Client: Which surface of the target does this nanobody cover?

Consultant: A patch of strands and loops on a bacterial AraC-type arabinose-binding/dimerisation domain-containing protein, with aromatic side chains beside charged ones. Every structure and outcome here is computed, and none is measured.

Client: Here is the target: MQTASIFQNVTFQDKKPKMDLLLETNGSKEYRLAFAEGQYLKEHTTAASIIVEIVEGNIDFGVNGSKISLTKGMLVTLEPNVPHDLFAITQSIVRLSIHKKD

And the starting binder: QVQLQESGGGLVQAGGSLRLSCAASGNPFSGYFMGWYRQAPGKEREFVAAIRGTGRIHYADSVKGRFTISRDNAKNTVYLQMNSLKPEDTAVYYCASVGNEYWGQGTQVTVSS

Co-folded model of the target and the binder:
């Protein structure tokens, strides 16, 4: 049994959100993204299926020209190679689950 | 390549107003947001306001209702209208193309009590 805390040892950096690996299993990597208010993770793709969960805060989430405000407890899934971006409306903590295959 | 130049800073008394301008060359919305950030001496840079290329706007709680971000696409310029200024608003204000690493040199705003 592996455990991690999404809230312990959270740090922020000046310009970019801080990405930390919390847990890794045979099926997934579980990351924390710590956004200071106004930080932006610019449009990118991931070669795997992902789940994005807003653990705290408020994120303007962009995908294929659509924009969605996501708040605490909301989740979104993306298929591989779908472009997306994240802007932190408030200081936010985001959990990112990346599926390991294909 | 984006180049950003702020203007409109200065000295103003508390309760007064200033309008900052950020003139851009190139495609300032290539990072999807243009924003204003500020940094007071001895403090970390903090978010003030941002506007997405599609017009969506966000403000820091500390400035909501007092500051208004806008843009003029014909002039390739983003504005920050600052009303009801407080001494706590004293800082260097930076314009940025958020996510694309382009920042202006900053303009000083000083609010006296």
């Amino acid at each position: 049994m592996q455990t991690a805390s999404i809230f312990q040892n959270v740090t922020f950096q000046d310009k970019k959100p801080k990405m930390d690996l919390l847990l890794e299993t045979n099926g997934s990597k579980e990351y924390r993204l710590a956004f200071a208010e106004g930080q932006y993770l610019k449009e990118h793709t991931t070669a795997a299926s992902i789940i994005v969960e807003i653990v705290e805060g408020n994120i303007d989430f962009g995908v294929n020209g659509s924009k969605i405000s996501l708040t605490k407890g909301m989740l979104v899934t993306l298929e591989p190679n779908v472009p997306h971006d994240l802007f932190a409306i408030t200081q936010s903590i985001v959990r990112l689950s990346i599926h390991k295959k294909d | 390549q984006v180049q950003l130049q702020e203007s409109g800073g200065g000295l103003v008394q508390a309760g007064g107003s200033l309008r900052l301008s950020c003139a851009a060359s190139g495609n300032p919305f290539s990072g999807y947001f243009m924003g204003w950030y500020r940094q007071a001496p001895g403090k970390e840079r903090e978010f003030v306001a941002a506007i997405r290329g599609t017009g969506r706007i966000h403000y820091a709680d500390s400035v909501k209702g007092r500051f208004t971000i806008s843009r003029d696409n014909a002039k390739n310029t983003v504005y920050l209208q600052m009303n009801s200024l407080k001494p706590e608003d004293t800082a260097v204000y930076y314009c940025a193309s958020v996510g694309n690493e382009y920042w202006g040199q900053g303009t000083q705003v000083t609010v006296s009590s």

Consultant: Numbering runs sequentially along each chain, without an antibody scheme. The binder's F33, F47 and A50 gather around target F87, and its R52, R56 and H58 all reach target D60. Each trial is compared with the running best.

Client: Is binding lost with A50V?

Consultant: Yes, predicted binding declines. A50 in CDR2 rests against target F87, and with valine the binder has no reliable placement. There may be too little room for a branched side chain.

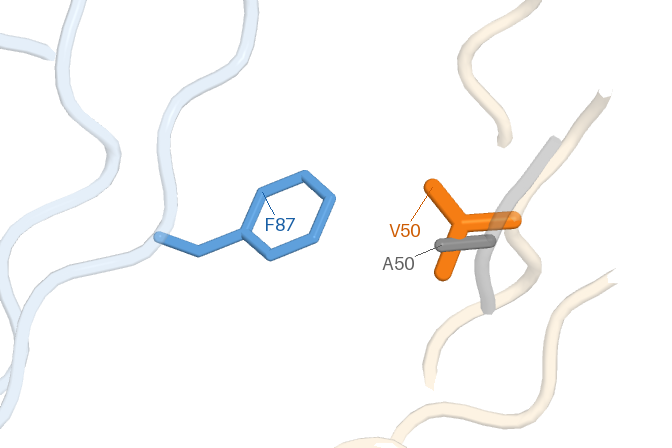
A50V beside target F87, with the old side chain gray, the new one orange and target residues blue. Dashes in these pictures mark polar contacts in a single prediction; the text goes by what most predictions agree on, which may be fewer bonds.

Client: I only have budget for variants that improve binding. Does N100Q qualify?

Consultant: It doesn't; predicted binding goes down. N100 in CDR3 has no consistent target contact, and the glutamine variant's position is uncertain, so the contacts offer no explanation.

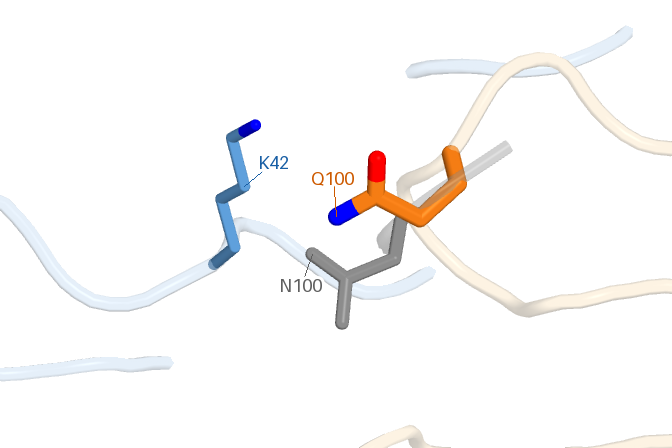
N100Q with target K42.

Client: Would G31K strengthen how the binder grips the target?

Consultant: Yes, it strengthens predicted binding and becomes the running best. Neither residue at this CDR1 position makes lasting contact. Elsewhere, binder R56 settles against target D60, and binder R45 nears the similarly charged target K15. The benefit is presumably indirect.

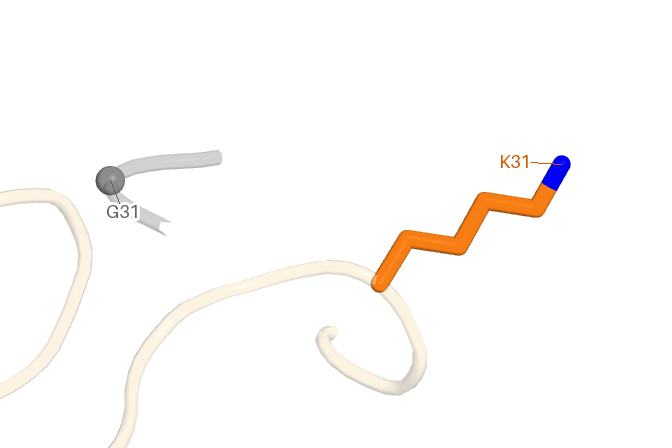
G31K, with the old binder laid onto the new pose and no target residue close enough to draw.

Client: So if I introduce F33Y, does binding go down?

Consultant: Yes, it's predicted to drop. The CDR1 ring still meets target Y40 and F87 and adds a hydrogen bond to D60, but binder R52 loses its salt bridge there. The hydroxyl may intrude on an already well-partnered acid.

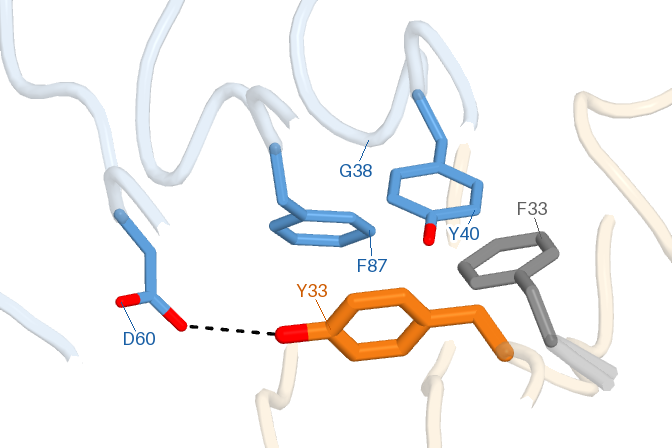
F33Y with target G38, Y40, D60 and F87.

Client: Is binding lost with N100Q, now that K31 is in place?

Consultant: Yes, predicted binding declines sharply. In this background N100 hydrogen-bonds to the backbone of target Y40, while glutamine again leaves the complex unresolved. Its extra length may suit this spot poorly.

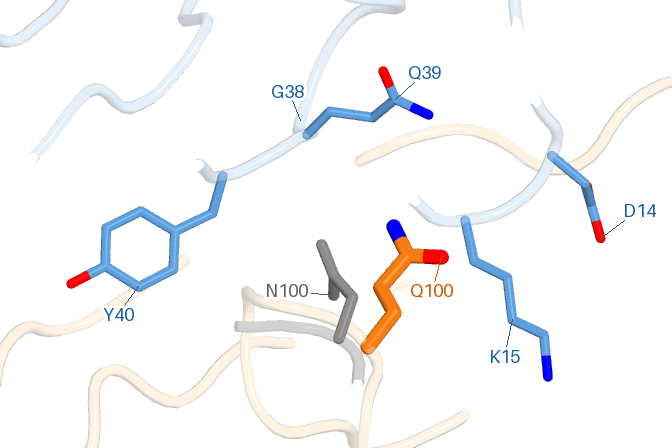
N100Q with target D14, K15, G38, Q39 and Y40.

Client: Does N100E earn a place in my budget?

Consultant: It doesn't; computed binding goes down. Glutamate gives up that backbone bond, and binder R45 loses a salt bridge to target D14, despite new contacts from binder H58 and V98. Both longer replacements fare worse, suggesting asparagine's size matters.

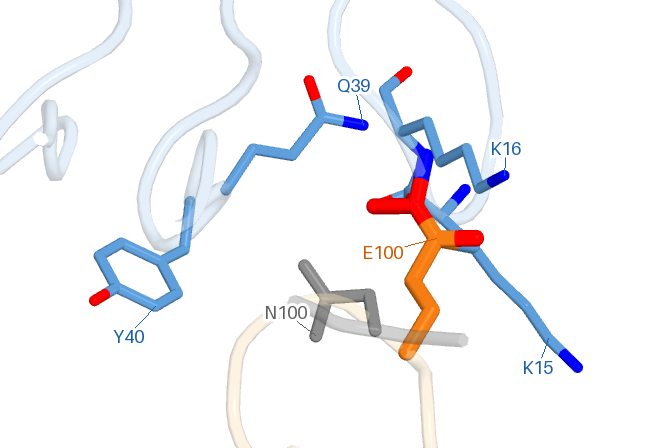
N100E with target K15, K16, Q39 and Y40.

Client: Would V98L strengthen the grip?

Consultant: Yes, in the prediction, and it joins the running best. V98 in CDR3 only grazes target K42, whereas leucine reaches Y40 and F87, probably covering more of their hydrophobic rings. Binder H58 also gains contact with target I89.

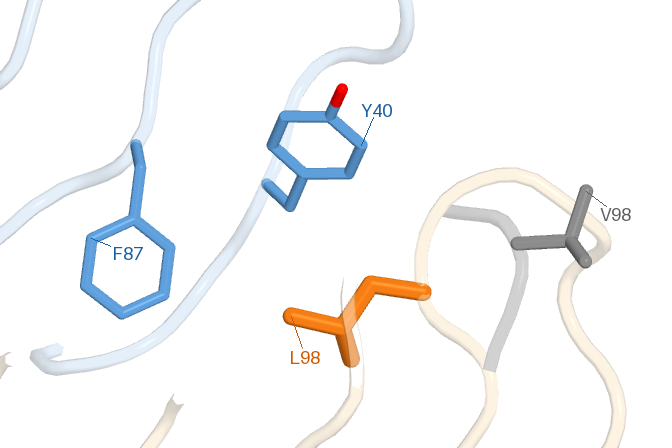
V98L with target Y40 and F87, the old binder laid onto the new pose.

Client: If I introduce R56W, does binding go down?

Consultant: Yes, predicted binding drops steeply. Tryptophan in CDR2 hydrogen-bonds to target D60 and touches K67 and F87, but the arginine's salt bridge to D60 is gone. Binder H58 also leaves D60, and L98 leaves F87. Lost charge and added bulk could both contribute.

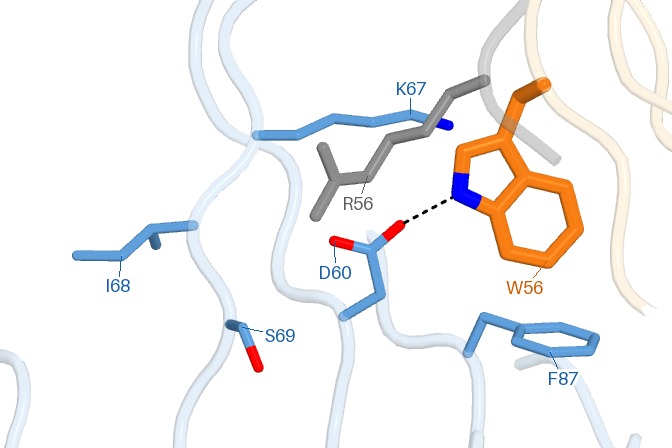
R56W with target D60, K67, I68, S69 and F87.

Client: Is binding lost with R52P?

Consultant: Yes, modelled binding declines. R52 forms salt bridges with target D60 and D85 and lies along K67, despite sharing its charge. Proline keeps none of this, and binder R56 loses close contacts too. The arginine's reach and charge seem important.

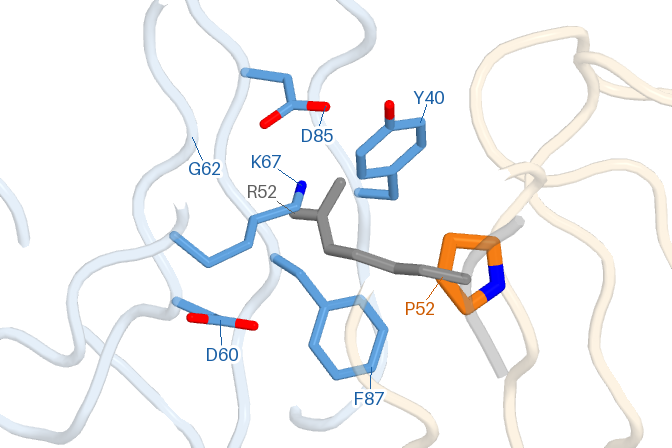
R52P with target Y40, D60, G62, K67, D85 and F87.

Client: Does G99A qualify as an improvement?

Consultant: It doesn't; predicted binding is flat, so glycine stays. Both residues at this CDR3 position merely brush target Y40 and K42.

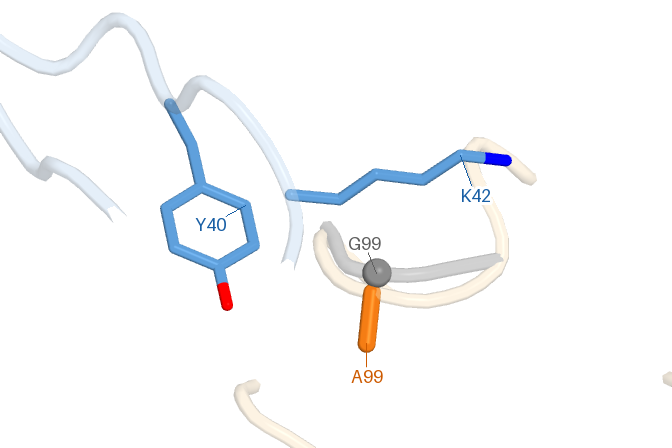
G99A with target Y40 and K42.

Client: Would E101D tighten the binder's hold?

Consultant: No, predicted binding stays roughly where it was, and E101 remains. The shorter acid reduces a CDR3 salt bridge with target K16 to a glancing touch, and binder R56 sits less snugly against target D60. That K16 bridge apparently contributes little.

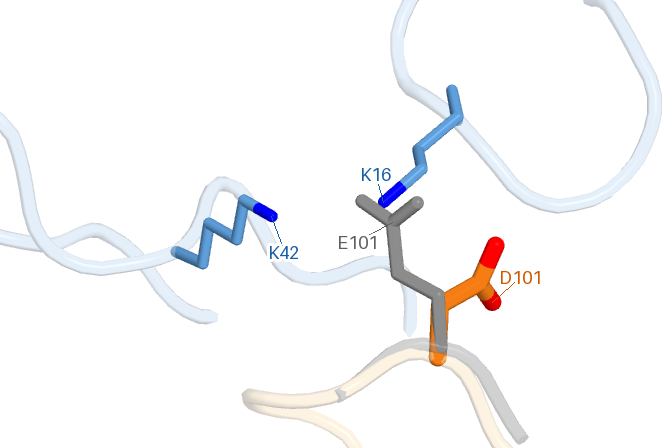
E101D with target K16 and K42.

Client: So if I introduce G99V, does binding go down?

Consultant: No, it's expected to hold steady, and the running best stands. Valine, too, only skims target Y40 and K42, suggesting spare room here.

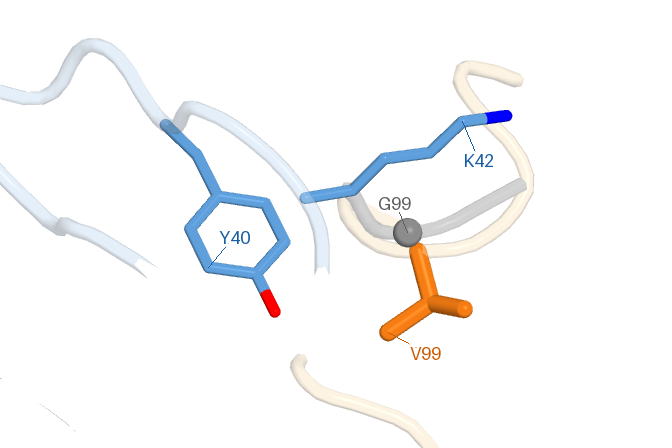
G99V with target Y40 and K42.

Client: Is binding lost with H58A?

Consultant: Yes, predicted binding declines. H58 in CDR2 hydrogen-bonds to target D60 and lies against D60, F87 and I89. Alanine retains only I89, probably being too short for the rest. Binder E101 also loses its salt bridge.

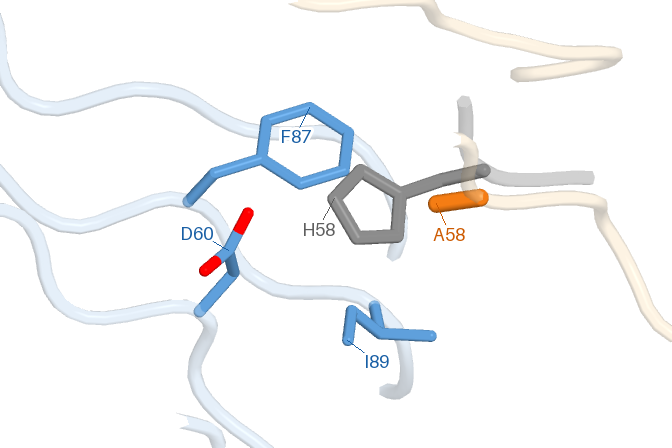
H58A with target D60, F87 and I89.

Client: Is H58Y worth my budget?

Consultant: It is; predicted binding goes up, and it's carried forward. Tyrosine keeps the hydrogen bond and the same partners, perhaps fitting them better with its larger ring. The gain comes even though binder A50 leaves target F87, R52 loses its D60 salt bridge, and R56 loosens against D60. So losing that bridge need not, by itself, explain F33Y.

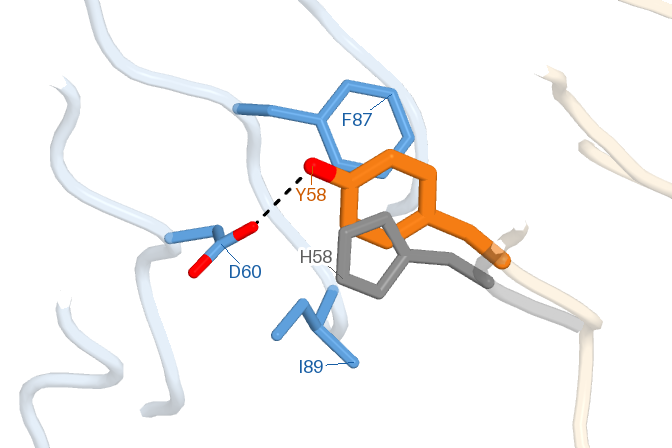
H58Y with target D60, F87 and I89.

Client: Would L98I strengthen the grip?

Consultant: No, it weakens the predicted grip. Isoleucine keeps target Y40 but misses F87. Like valine, it branches next to the backbone, which may stop it spanning both rings.

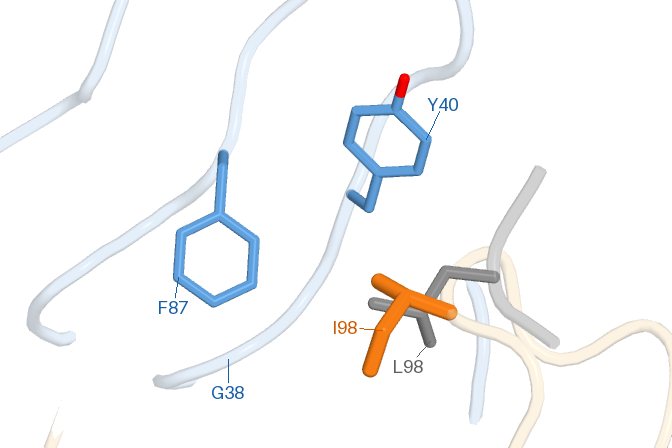
L98I with target G38, Y40 and F87.

Client: If I introduce Y58G, does binding go down?

Consultant: Yes, predicted binding falls a long way. Glycine removes the side chain that meets target D60, F87 and I89, and no dependable binding arrangement emerges. The ring looks like an anchor.

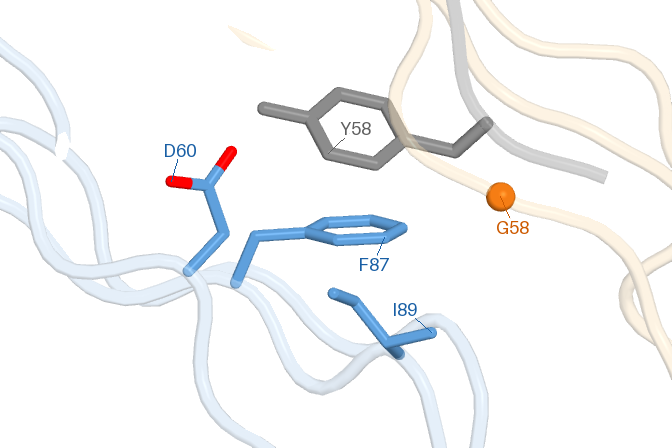
Y58G with target D60, F87 and I89.

Client: Is binding lost with Y58N?

Consultant: Yes, predicted binding declines heavily. Asparagine touches target F87 but loses D60 and I89, and new contacts from binder A50, R56 and N100 don't compensate. Polarity without a ring's reach seems insufficient.

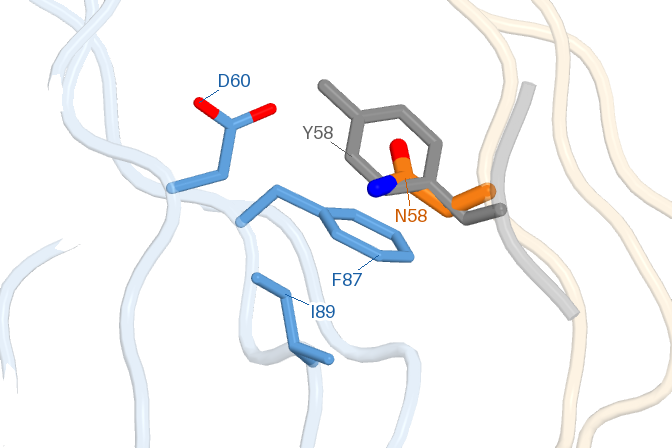
Y58N with target D60, F87 and I89.

Client: Does R52S make the budget?

Consultant: It doesn't; computed binding goes far down. Serine loses the salt bridge to target D85 and the contact with K67. Binder Y37 and L98 also loosen from target G38 and Y40, although N100 bonds to the Y40 backbone. As with proline, a short, neutral residue apparently can't replace arginine.

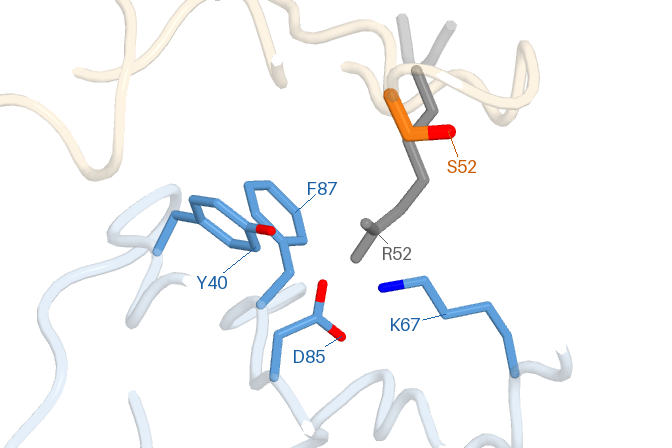
R52S with target Y40, K67, D85 and F87.

Client: Would G99Y strengthen the grip?

Consultant: No, predicted binding is about the same, so it isn't kept. Tyrosine makes fuller contact with target Y40 and K42 than glycine does, but with no evident benefit.

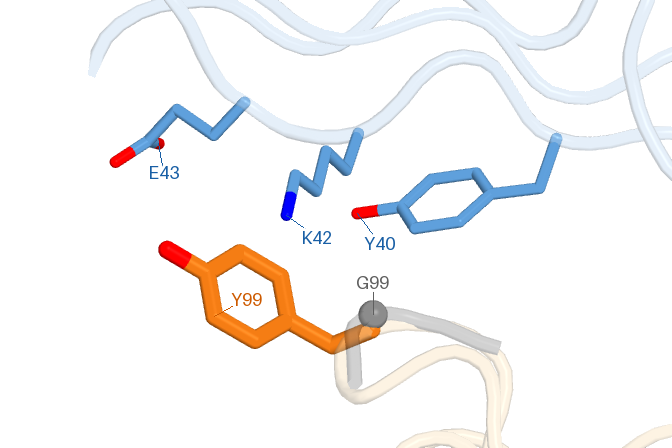
G99Y with target Y40, K42 and E43.

Client: Which design is best overall?

Consultant: G31K+V98L+H58Y, predicted to bind far better than the start, with moderate confidence in its interface. Its sequence is: QVQLQESGGGLVQAGGSLRLSCAASGNPFSKYFMGWYRQAPGKEREFVAAIRGTGRIYYADSVKGRFTISRDNAKNTVYLQMNSLKPEDTAVYYCASLGNEYWGQGTQVTVSS

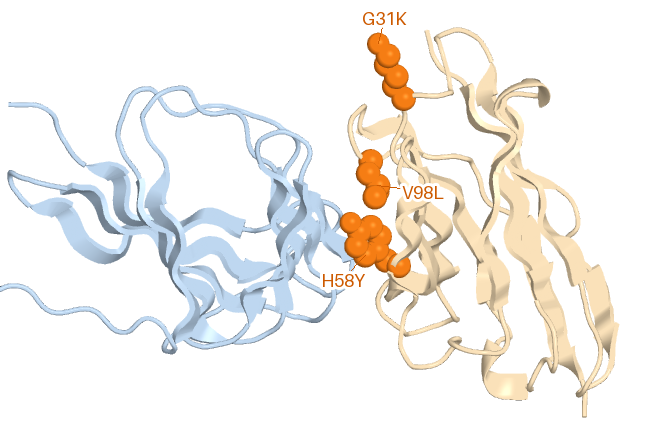
The whole final complex, target pale blue and binder pale orange, with side chains that differ from the start as orange spheres.

Client: What does this target want from a binder?

Consultant: The predictions favor hydrophobic cover for target Y40 and F87, with polar partners for the nearby acids. On the binder, that means phenylalanine at 33 and leucine at 98 across both rings, and tyrosine at 58 to meet F87 and I89 while hydrogen-bonding to D60. Arginines at 52 and 56 pair with target D85 and D60, respectively. Framework Y37 and F47 also sit in the interface, though no trial tests them. Lysine at 31 helps without an obvious contact, while position 99 and the acid's length at 101 matter little.

They disfavor valine at 50, a hydroxyl on the ring at 33, glutamine or glutamate at 100, valine or isoleucine at 98, small residues at 58, and trading either arginine for the neutral residues tried.